The target is a fluoroacetyl-CoA-specific thioesterase-like domain-containing protein from Mycosphaerellales, possibly a single domain of it: MAGGQLKDGTTLTSHFKVLESDLASVVSPDPTDVHARVLATPRVIAFMEMVSARMLVPHLAPGQLSVGVKVDDMTHSAATQVGKEVSVTATFLRKEGKKFLFDVVAADGAGEIGKARHERAIVDEERLMSGARKRAAGGSKI

The starting binder is an antibody Fv: VH: EVQLVESGGGLVKPGGSLKLSCAASGFTFSKYDMSWVRQTPEKRLEWVAMIEGKNGKKYYPDSVKGRFTISRDNAKNTLYLQMSSLRSEDTAMYYCARGKTGLIFDYWGQGTLVTVSS VL: DIQMTQSPASQSASLGESVTITCLASQTIDLWLAWYQQKPGKSPQLLIYAANSLADGVPSRFSGSGSGTKFSFKISSLQAEDFVSYYCQQAFSYSTTFGGGTKLEIK

Co-folded model of the target and the binder:
């Protein structure tokens, strides 16, 4: 059963220590880009996806995985320095068709630093990879 | 219907060996991670071994590592546990268990009793 | 290894009452918590997985809650067949571990 028993309102909180690899300067290493030594927005999004995906893993059948479909209304409203802890709480809102909808909030020791809506789908890995190969083959016709 | 049927239990002396079997039916055996879980006379549940469906990788707790070997024959839909250097603390009911996802066990066999005694 | 502290070890209750059993994990296990029922002379049976999801065919009087390190299992409106043993299990790590069990007895 592809996640059909995940209950509306279920929450999960995970904690992430901000590493050097999470900093904006490392995510965009071009020397002409100017970045502060703070947690990069793409890494906040990655943490949000990770927590949401973790909620679905116990519901996967053999050969299944979840994939990110959409991130909506993403805000990153405060900076967090290296070495500080970020907590990310995902709330499963509901299933709409094949999509699993989440509200996700990130916070550090000083308060909320970001939020988003996130959608994931459960897919068969072999079908996913077959589709990717098929698209690549069709793209060569240009 | 999923069915798991263990066999091969019995009385064995310390230092001895025993091989358990679990016949599986009602599902695509090769897709599922399979485990052995034992229940001691004190009613404690202890995981003993796991073998992955996909890669055949094997995992053991330190208490049995080096003494027990889990294996599977996907053509025969059968799981095995080879036990050696048996000790009195290995006395337990041994269950075959199917992993729903990883180490969450949605189906269990009836168990086979192993008694290690002088 | 992740230690699972299950309480109480035994509990008396009457038909129709509700009971709650608790498991504490020594570190976060996210939602990777399962509850099993074991009747005398039988193998364990999965009741709840992923902390709060009922396994197929399990009556709705059984429920689970919690995440992280503290988890609860509740039976509402106890039936005669419910006076058996219950175990929690963390499946977060490859070295899965079980709680010590709770025997539920009729008063």
């Amino acid at each position: 059963m592809a996640g059909g028993q995940l209950k509306d309102g279920t929450t999960l909180t995970s904690h992430f220590k901000v590493l050097e690899s999470d900093l904006a300067s490392v995510v965009s290493p071009d020397p002409t880009d100017v970045h502060a030594r703070v947690l990069a927005t793409p890494r906040v999004i990655a943490f949000m996806e990770m927590v949401s995906a973790r909620m679905l893993v116990p519901h996967l059948a053999p050969g299944q995985l979840s994939v990110g479909v959409k991130v909506d209304d993403m805000t990153h409203s405060a900076a967090t320095q290296v070495g500080k802890e970020v907590s990310v709480t995902a709330t499963f809102l509901r299933k709409e068709g094949k999509k699993f909808l989440f509200d996700v909030v990130a916070a550090d020791g000083a308060g909320e630093i970001g939020k988003a809506r996130h959608e994931r789908a459960i897919v068969d890995e072999e079908r996913l990879m077959s589709g990717a190969r098929k698209r690549a083959a069709g793209g060569s016709k240009i | 219907e999923v069915q798991l049927v263990e066999s091969g239990g019995g009385l064995v002396k310390p230092g001895g060996s025993l091989k358990l079997s679990c016949a599986a039916s009602g599902f695509t055996f090769s897709k599922y991670d399979m485990s052995w879980v034992r229940q001691t006379p004190e009613k404690r549940l202890e995981w003993v071994a796991m073998i992955e469906g996909k890669n055949g990788k094997k995992y053991y707790p330190d208490s049995v590592k080096g003494r027990f070997t889990i294996s599977r024959d996907n053509a025969k839909n059968t799981l095995y546990l080879q036990m050696s250097s048996l000790r009195s603390e290995d006395t337990a009911m041994y269950y075959c268990a199917r992993g729903k996802t990883g180490l969450i066990f949605d189906y269990w066999g009836q168990g086979t009793l192993v008694t290690v005694s002088s | 290894d992740i230690q699972m502290t299950q309480s109480p070890a035994s509990q008396s209750a009457s038909l129709g009452e509700s009971v709650t059993i608790t498991c504490l994990a020594s570190q976060t296990i996210d939602l990777w918590l399962a509850w099993y029922q074991q009747k005398p002379g039988k193998s364990p049976q999965l009741l709840i997985y992923a902390a709060n999801s009922l396994a197929d065919g399990v009556p709705s009087r059984f429920s689970g809650s919690g995440s992280g390190t503290k988890f609860s299992f509740k039976i509402s409106s106890l039936q005669a067949e419910d006076f058996v043993s219950y175990y929690c299990q963390q499946a977060f790590s490859y070295s899965t571990t079980f709680g010590g069990g709770t025997k539920l007895e009729i008063k």

Binder residues carry H: or L: for the heavy or light chain, target residues have no prefix, and numbering is sequential along each chain. Every structure and outcome here is computed rather than measured.

The site combines the target's Gly4–Lys7 loop, the strand from Thr10 to Ser14, and helical residues between Arg54 and His59. The light chain starts with most of the contacts, CDR-L1 spanning strand and helix and CDR-L2 reaching the loop. From the heavy chain, H:Thr101 meets Val57 and Pro58, H:Tyr32 rests on Pro62, and H:Lys54 forms a salt bridge with Glu125. Each round is compared with the reference, the best design so far.

Round 1 pairs L:L31I with L:N52M. L:Leu31 lies against Thr10 and Met55, while L:Asn52 touches Lys7 and hydrogen-bonds to Thr10. Relative to the reference, predicted binding deteriorates sharply, and no reliable pose emerges. Methionine cannot reproduce the amide's hydrogen bond, and isoleucine branches closer to the backbone, so either could be responsible.

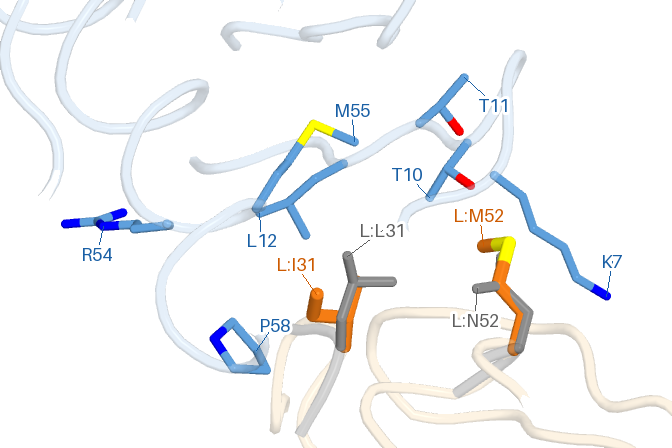
L:L31I and L:N52M are laid onto the reference pose near Lys7, Thr10 and Met55, with old side chains gray, new ones orange and target residues blue. These views use one predicted model apiece and draw its polar contacts as dashes; the discussion ignores those that don't recur across predictions.

Round 2 combines L:D30R and L:S53D. L:Asp30 touches Leu12, and L:Ser53 hydrogen-bonds to the Gln5 backbone. With both in place, the Fv is predicted to bind much more loosely and cannot be placed with confidence. Arginine may be too long beside the strand, or aspartate may be a poor substitute for a hydroxyl next to the target backbone.

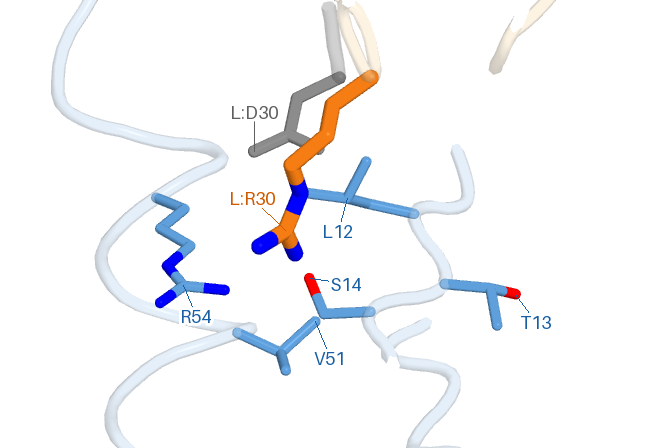
L:D30R is laid onto the reference pose beside Leu12, Ser14 and Arg54.

Round 3 tries L:W32T with L:L54S. L:Trp32 covers Val57 and Pro58, whereas L:Leu54 only grazes Gln5. Modelled engagement persists about unchanged, and the reference stays. L:Thr32 makes no lasting contact, but the L:Ser54 backbone hydrogen-bonds to that of Gly4. A gain at the loop may offset lost packing on the helix, or neither may matter much.

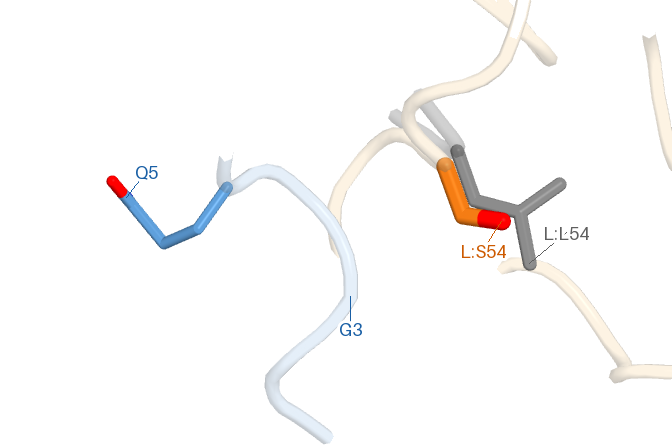
L:L54S is shown with Gly3 and Gln5.

Round 4 makes L:D56H in CDR-L2, where the aspartate just brushes Met1. Predicted binding deteriorates severely, leaving no dependable pose. So slight a contact does not explain the loss.

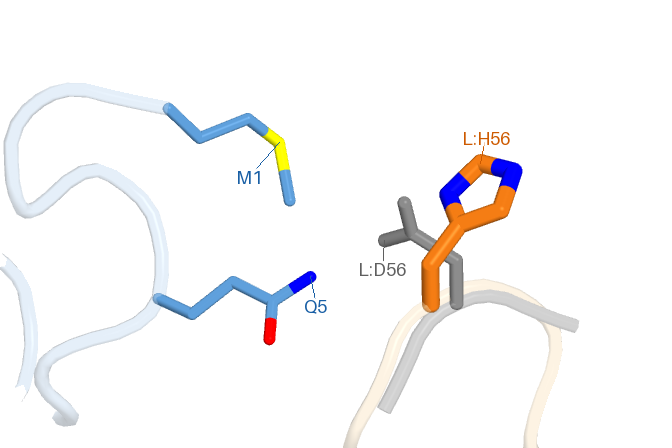
L:D56H is laid onto the reference pose near Met1 and Gln5.

Round 5 tests L:S53Y, replacing the serine that bonds to the Gln5 backbone. Once tyrosine is there, the Fv is expected to bind far more loosely, and its placement is uncertain. Tyrosine keeps a hydroxyl, but its ring probably carries that group too far out and crowds the loop.

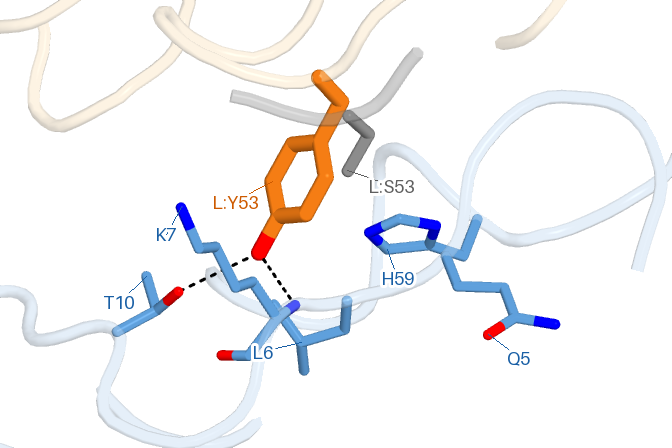
L:S53Y is shown among Gln5, Leu6, Lys7 and His59.

Round 6 introduces L:Y49W at a framework position that leans on Gln5 and His59. Predicted engagement strengthens, and this becomes the reference. The tryptophan keeps both contacts and adds a hydrogen bond to Gln5, so a broader ring with a donor plausibly suits this gap between loop and helix. The heavy chain's contacts change too: H:Thr101 gains a hydrogen bond to the Pro58 backbone, while H:Tyr32 leaves Pro62 and H:Lys54 loses its salt bridge.

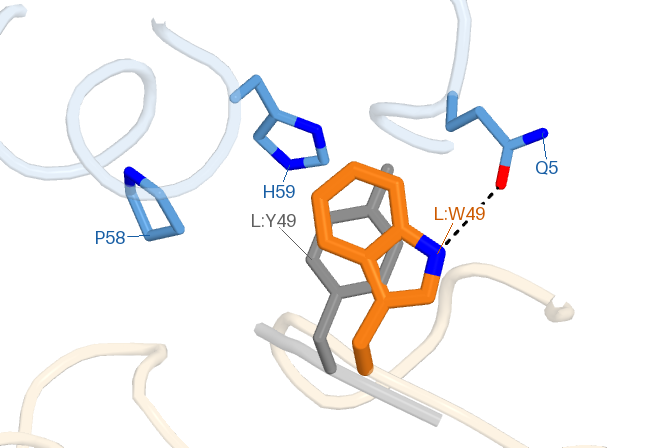
L:Y49W is shown with Gln5, Pro58 and His59.

Round 7 joins H:Y32V in CDR-H1 to L:T96S in CDR-L3. Neither residue consistently touches the target in the reference. Computed binding deteriorates greatly, with no convincing pose. Direct contacts offer no explanation, though a change in how the binder's loops are supported is conceivable.

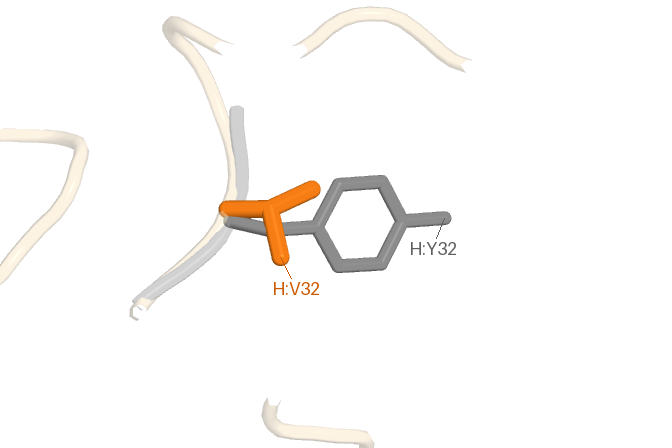
H:Y32V is laid onto the reference pose, with no target residue close enough to draw.

Round 8 makes H:T101V in CDR-H3, at the threonine bonded to the Pro58 backbone. With valine, the Fv is predicted to bind far more weakly and finds no settled pose. Valine has nearly the same shape but a methyl in place of the hydroxyl, which points to the hydrogen bond as the important feature.

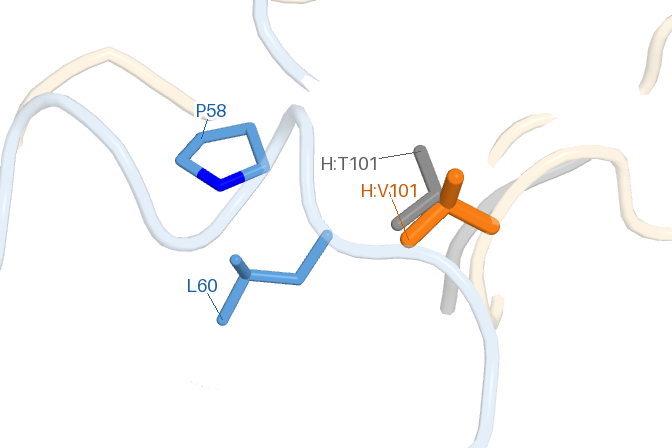
H:T101V is laid onto the reference pose beside Pro58 and Leu60.

Round 9 takes L:T96S alone, at a threonine with no stable target contact. Modelled engagement intensifies, and the mutation joins L:Y49W in the reference. Serine makes no stable contact either, so the benefit is presumably indirect. The result also makes H:Y32V the likely source of the loss in round 7.

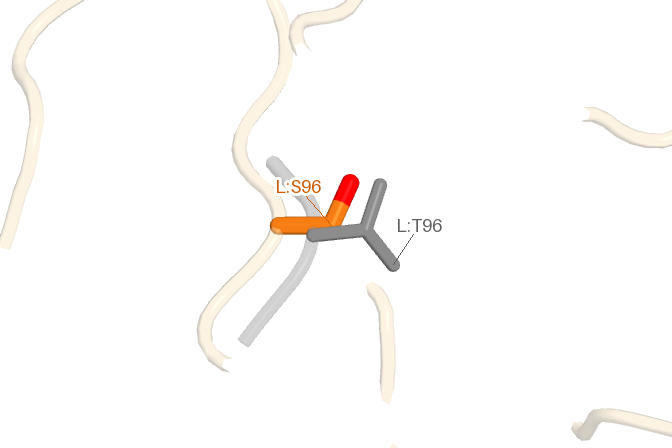
L:T96S is shown with no target residue in drawing range.

Round 10 tries L:L31T, changing the leucine that sits on Thr10 and Met55. Against the reference, predicted binding falls steeply, and the pose is no longer trustworthy. Threonine is shorter and more polar, and probably cannot supply leucine's nonpolar fit against the methionine.

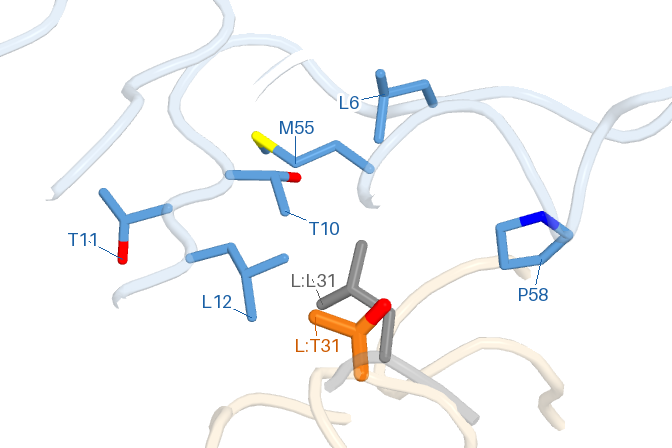
L:L31T is laid onto the reference pose near Thr10, Leu12 and Met55.

Round 11 introduces H:N55G in CDR-H2, where the asparagine has no regular partner on the target. The variant is expected to bind much more loosely and has no reliable placement. The contacts do not account for this, although glycine might make the loop too flexible.

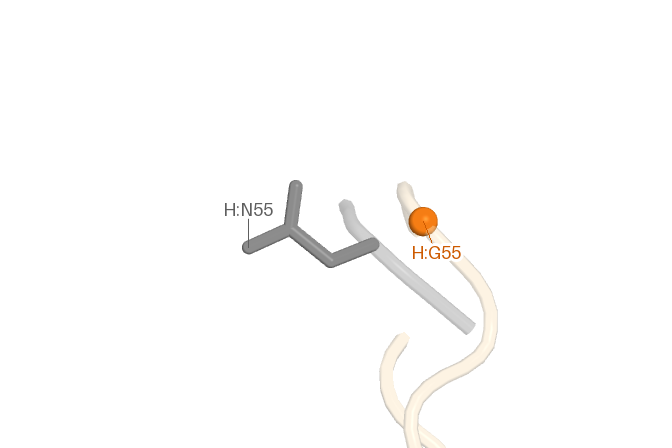
H:N55G is laid onto the reference pose, with no target residue nearby.

Round 12 makes H:F105P at a CDR-H3 residue without sustained target contact. Predicted engagement stays much as before, and the mutation is not kept. Proline also makes no steady contact, and L:Ala50 regains the packing against Pro58 that it had at the start, with no evident net benefit.

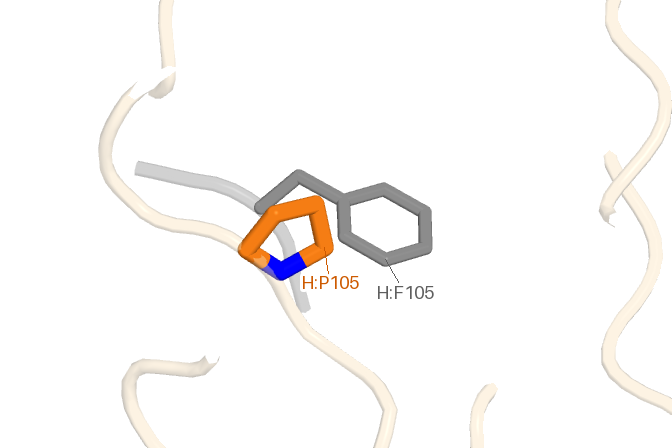
H:F105P is shown with no target residue close enough to draw.

Round 13 combines H:R98Y and L:S53R. H:Arg98, at the base of CDR-H3, has no persistent target contact, while L:Ser53 still holds the Gln5 backbone. Computed binding deteriorates drastically, without a credible pose. Crowding at L:53 would fit the aspartate and tyrosine results, but the heavy-chain mutation may contribute as well.

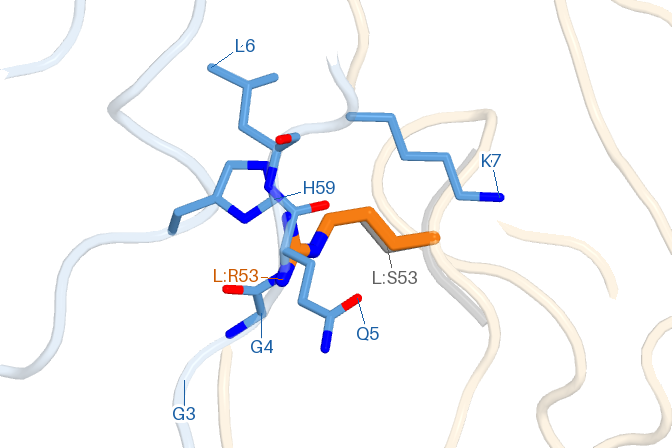
L:S53R is laid onto the reference pose beside the Gly3–Lys7 stretch and His59.

Round 14 tests L:L31Q, again at the leucine against Thr10 and Met55. With glutamine, the Fv is predicted to bind far less tightly, and its pose is uncertain. Glutamine has enough reach but a polar tip. Taken with threonine and, more tentatively, isoleucine, this suggests that both the shape and the hydrophobicity of leucine matter.

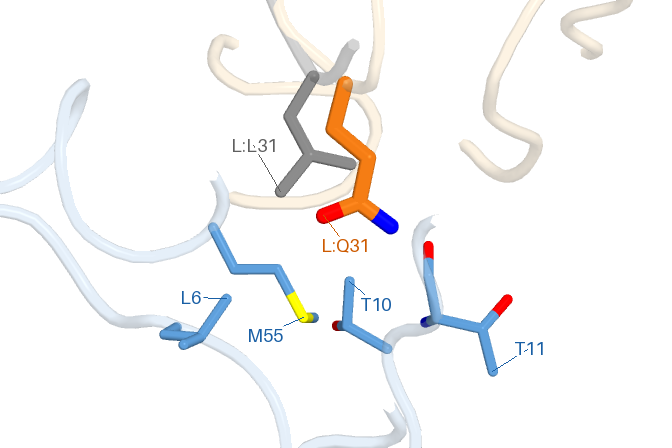
L:L31Q is laid onto the reference pose near Leu6, Thr10 and Met55.

Round 15 pairs H:I104F in CDR-H3 with L:L54D in CDR-L2. Neither old residue keeps a steady hold on the target in the reference. Modelled engagement strengthens, and both mutations are carried forward. L:Asp54 forms a salt bridge with Lys7, while H:Phe104 makes no lasting contact. The charge pair is the more visible explanation, but neither mutation is tested alone.

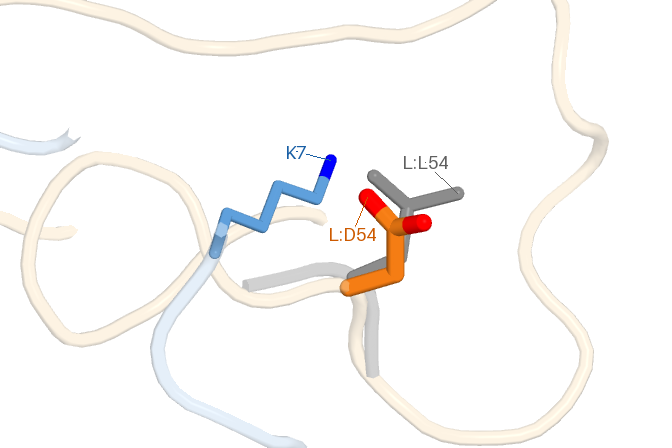
L:L54D is shown with Lys7.

The best design overall carries L:Y49W, L:L54D, L:T96S and H:I104F. Its modelled interface is confident, and it is predicted to bind far better than the start.

Its sequence is: VH: EVQLVESGGGLVKPGGSLKLSCAASGFTFSKYDMSWVRQTPEKRLEWVAMIEGKNGKKYYPDSVKGRFTISRDNAKNTLYLQMSSLRSEDTAMYYCARGKTGLFFDYWGQGTLVTVSS VL: DIQMTQSPASQSASLGESVTITCLASQTIDLWLAWYQQKPGKSPQLLIWAANSDADGVPSRFSGSGSGTKFSFKISSLQAEDFVSYYCQQAFSYSSTFGGGTKLEIK

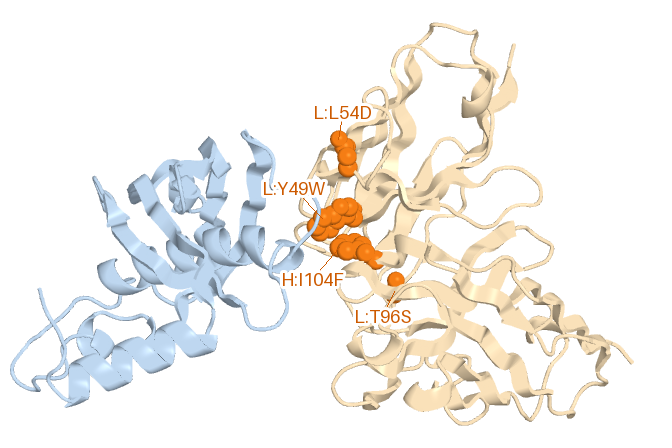
The whole final complex is shown with the target pale blue, the binder pale orange and side chains that differ from the start as orange spheres.

For this target, the predictions favor nonpolar packing along the helix: leucine at L:31 against Met55 and the neighboring strand's Thr10, and tryptophan at L:49, which ends up between Gly4 and His59 without its earlier bond to Gln5. L:Ala50 and L:Trp32 cover Pro58, although the latter can give way to threonine when L:L54S accompanies it. At H:101, threonine is preferred to valine, even though it only rests against Pro58 in the final model.

Along the loop and strand, they favor compact polar side chains: L:Ser53 for the Gln5 backbone, probably L:Asn52 for Lys7 and Thr10, and, in company with H:Phe104, an aspartate at L:54 facing Lys7. L:Asp30 and L:Ser67 flank Leu12, with the serine also bonding to the Thr11 backbone.

The predictions argue against polar replacements at L:31 and against bulk, or probably charge, at L:53. They also caution against treating residues with little target contact as free to change: serine helps at L:96, whereas L:D56H, H:N55G and apparently H:Y32V are all very costly.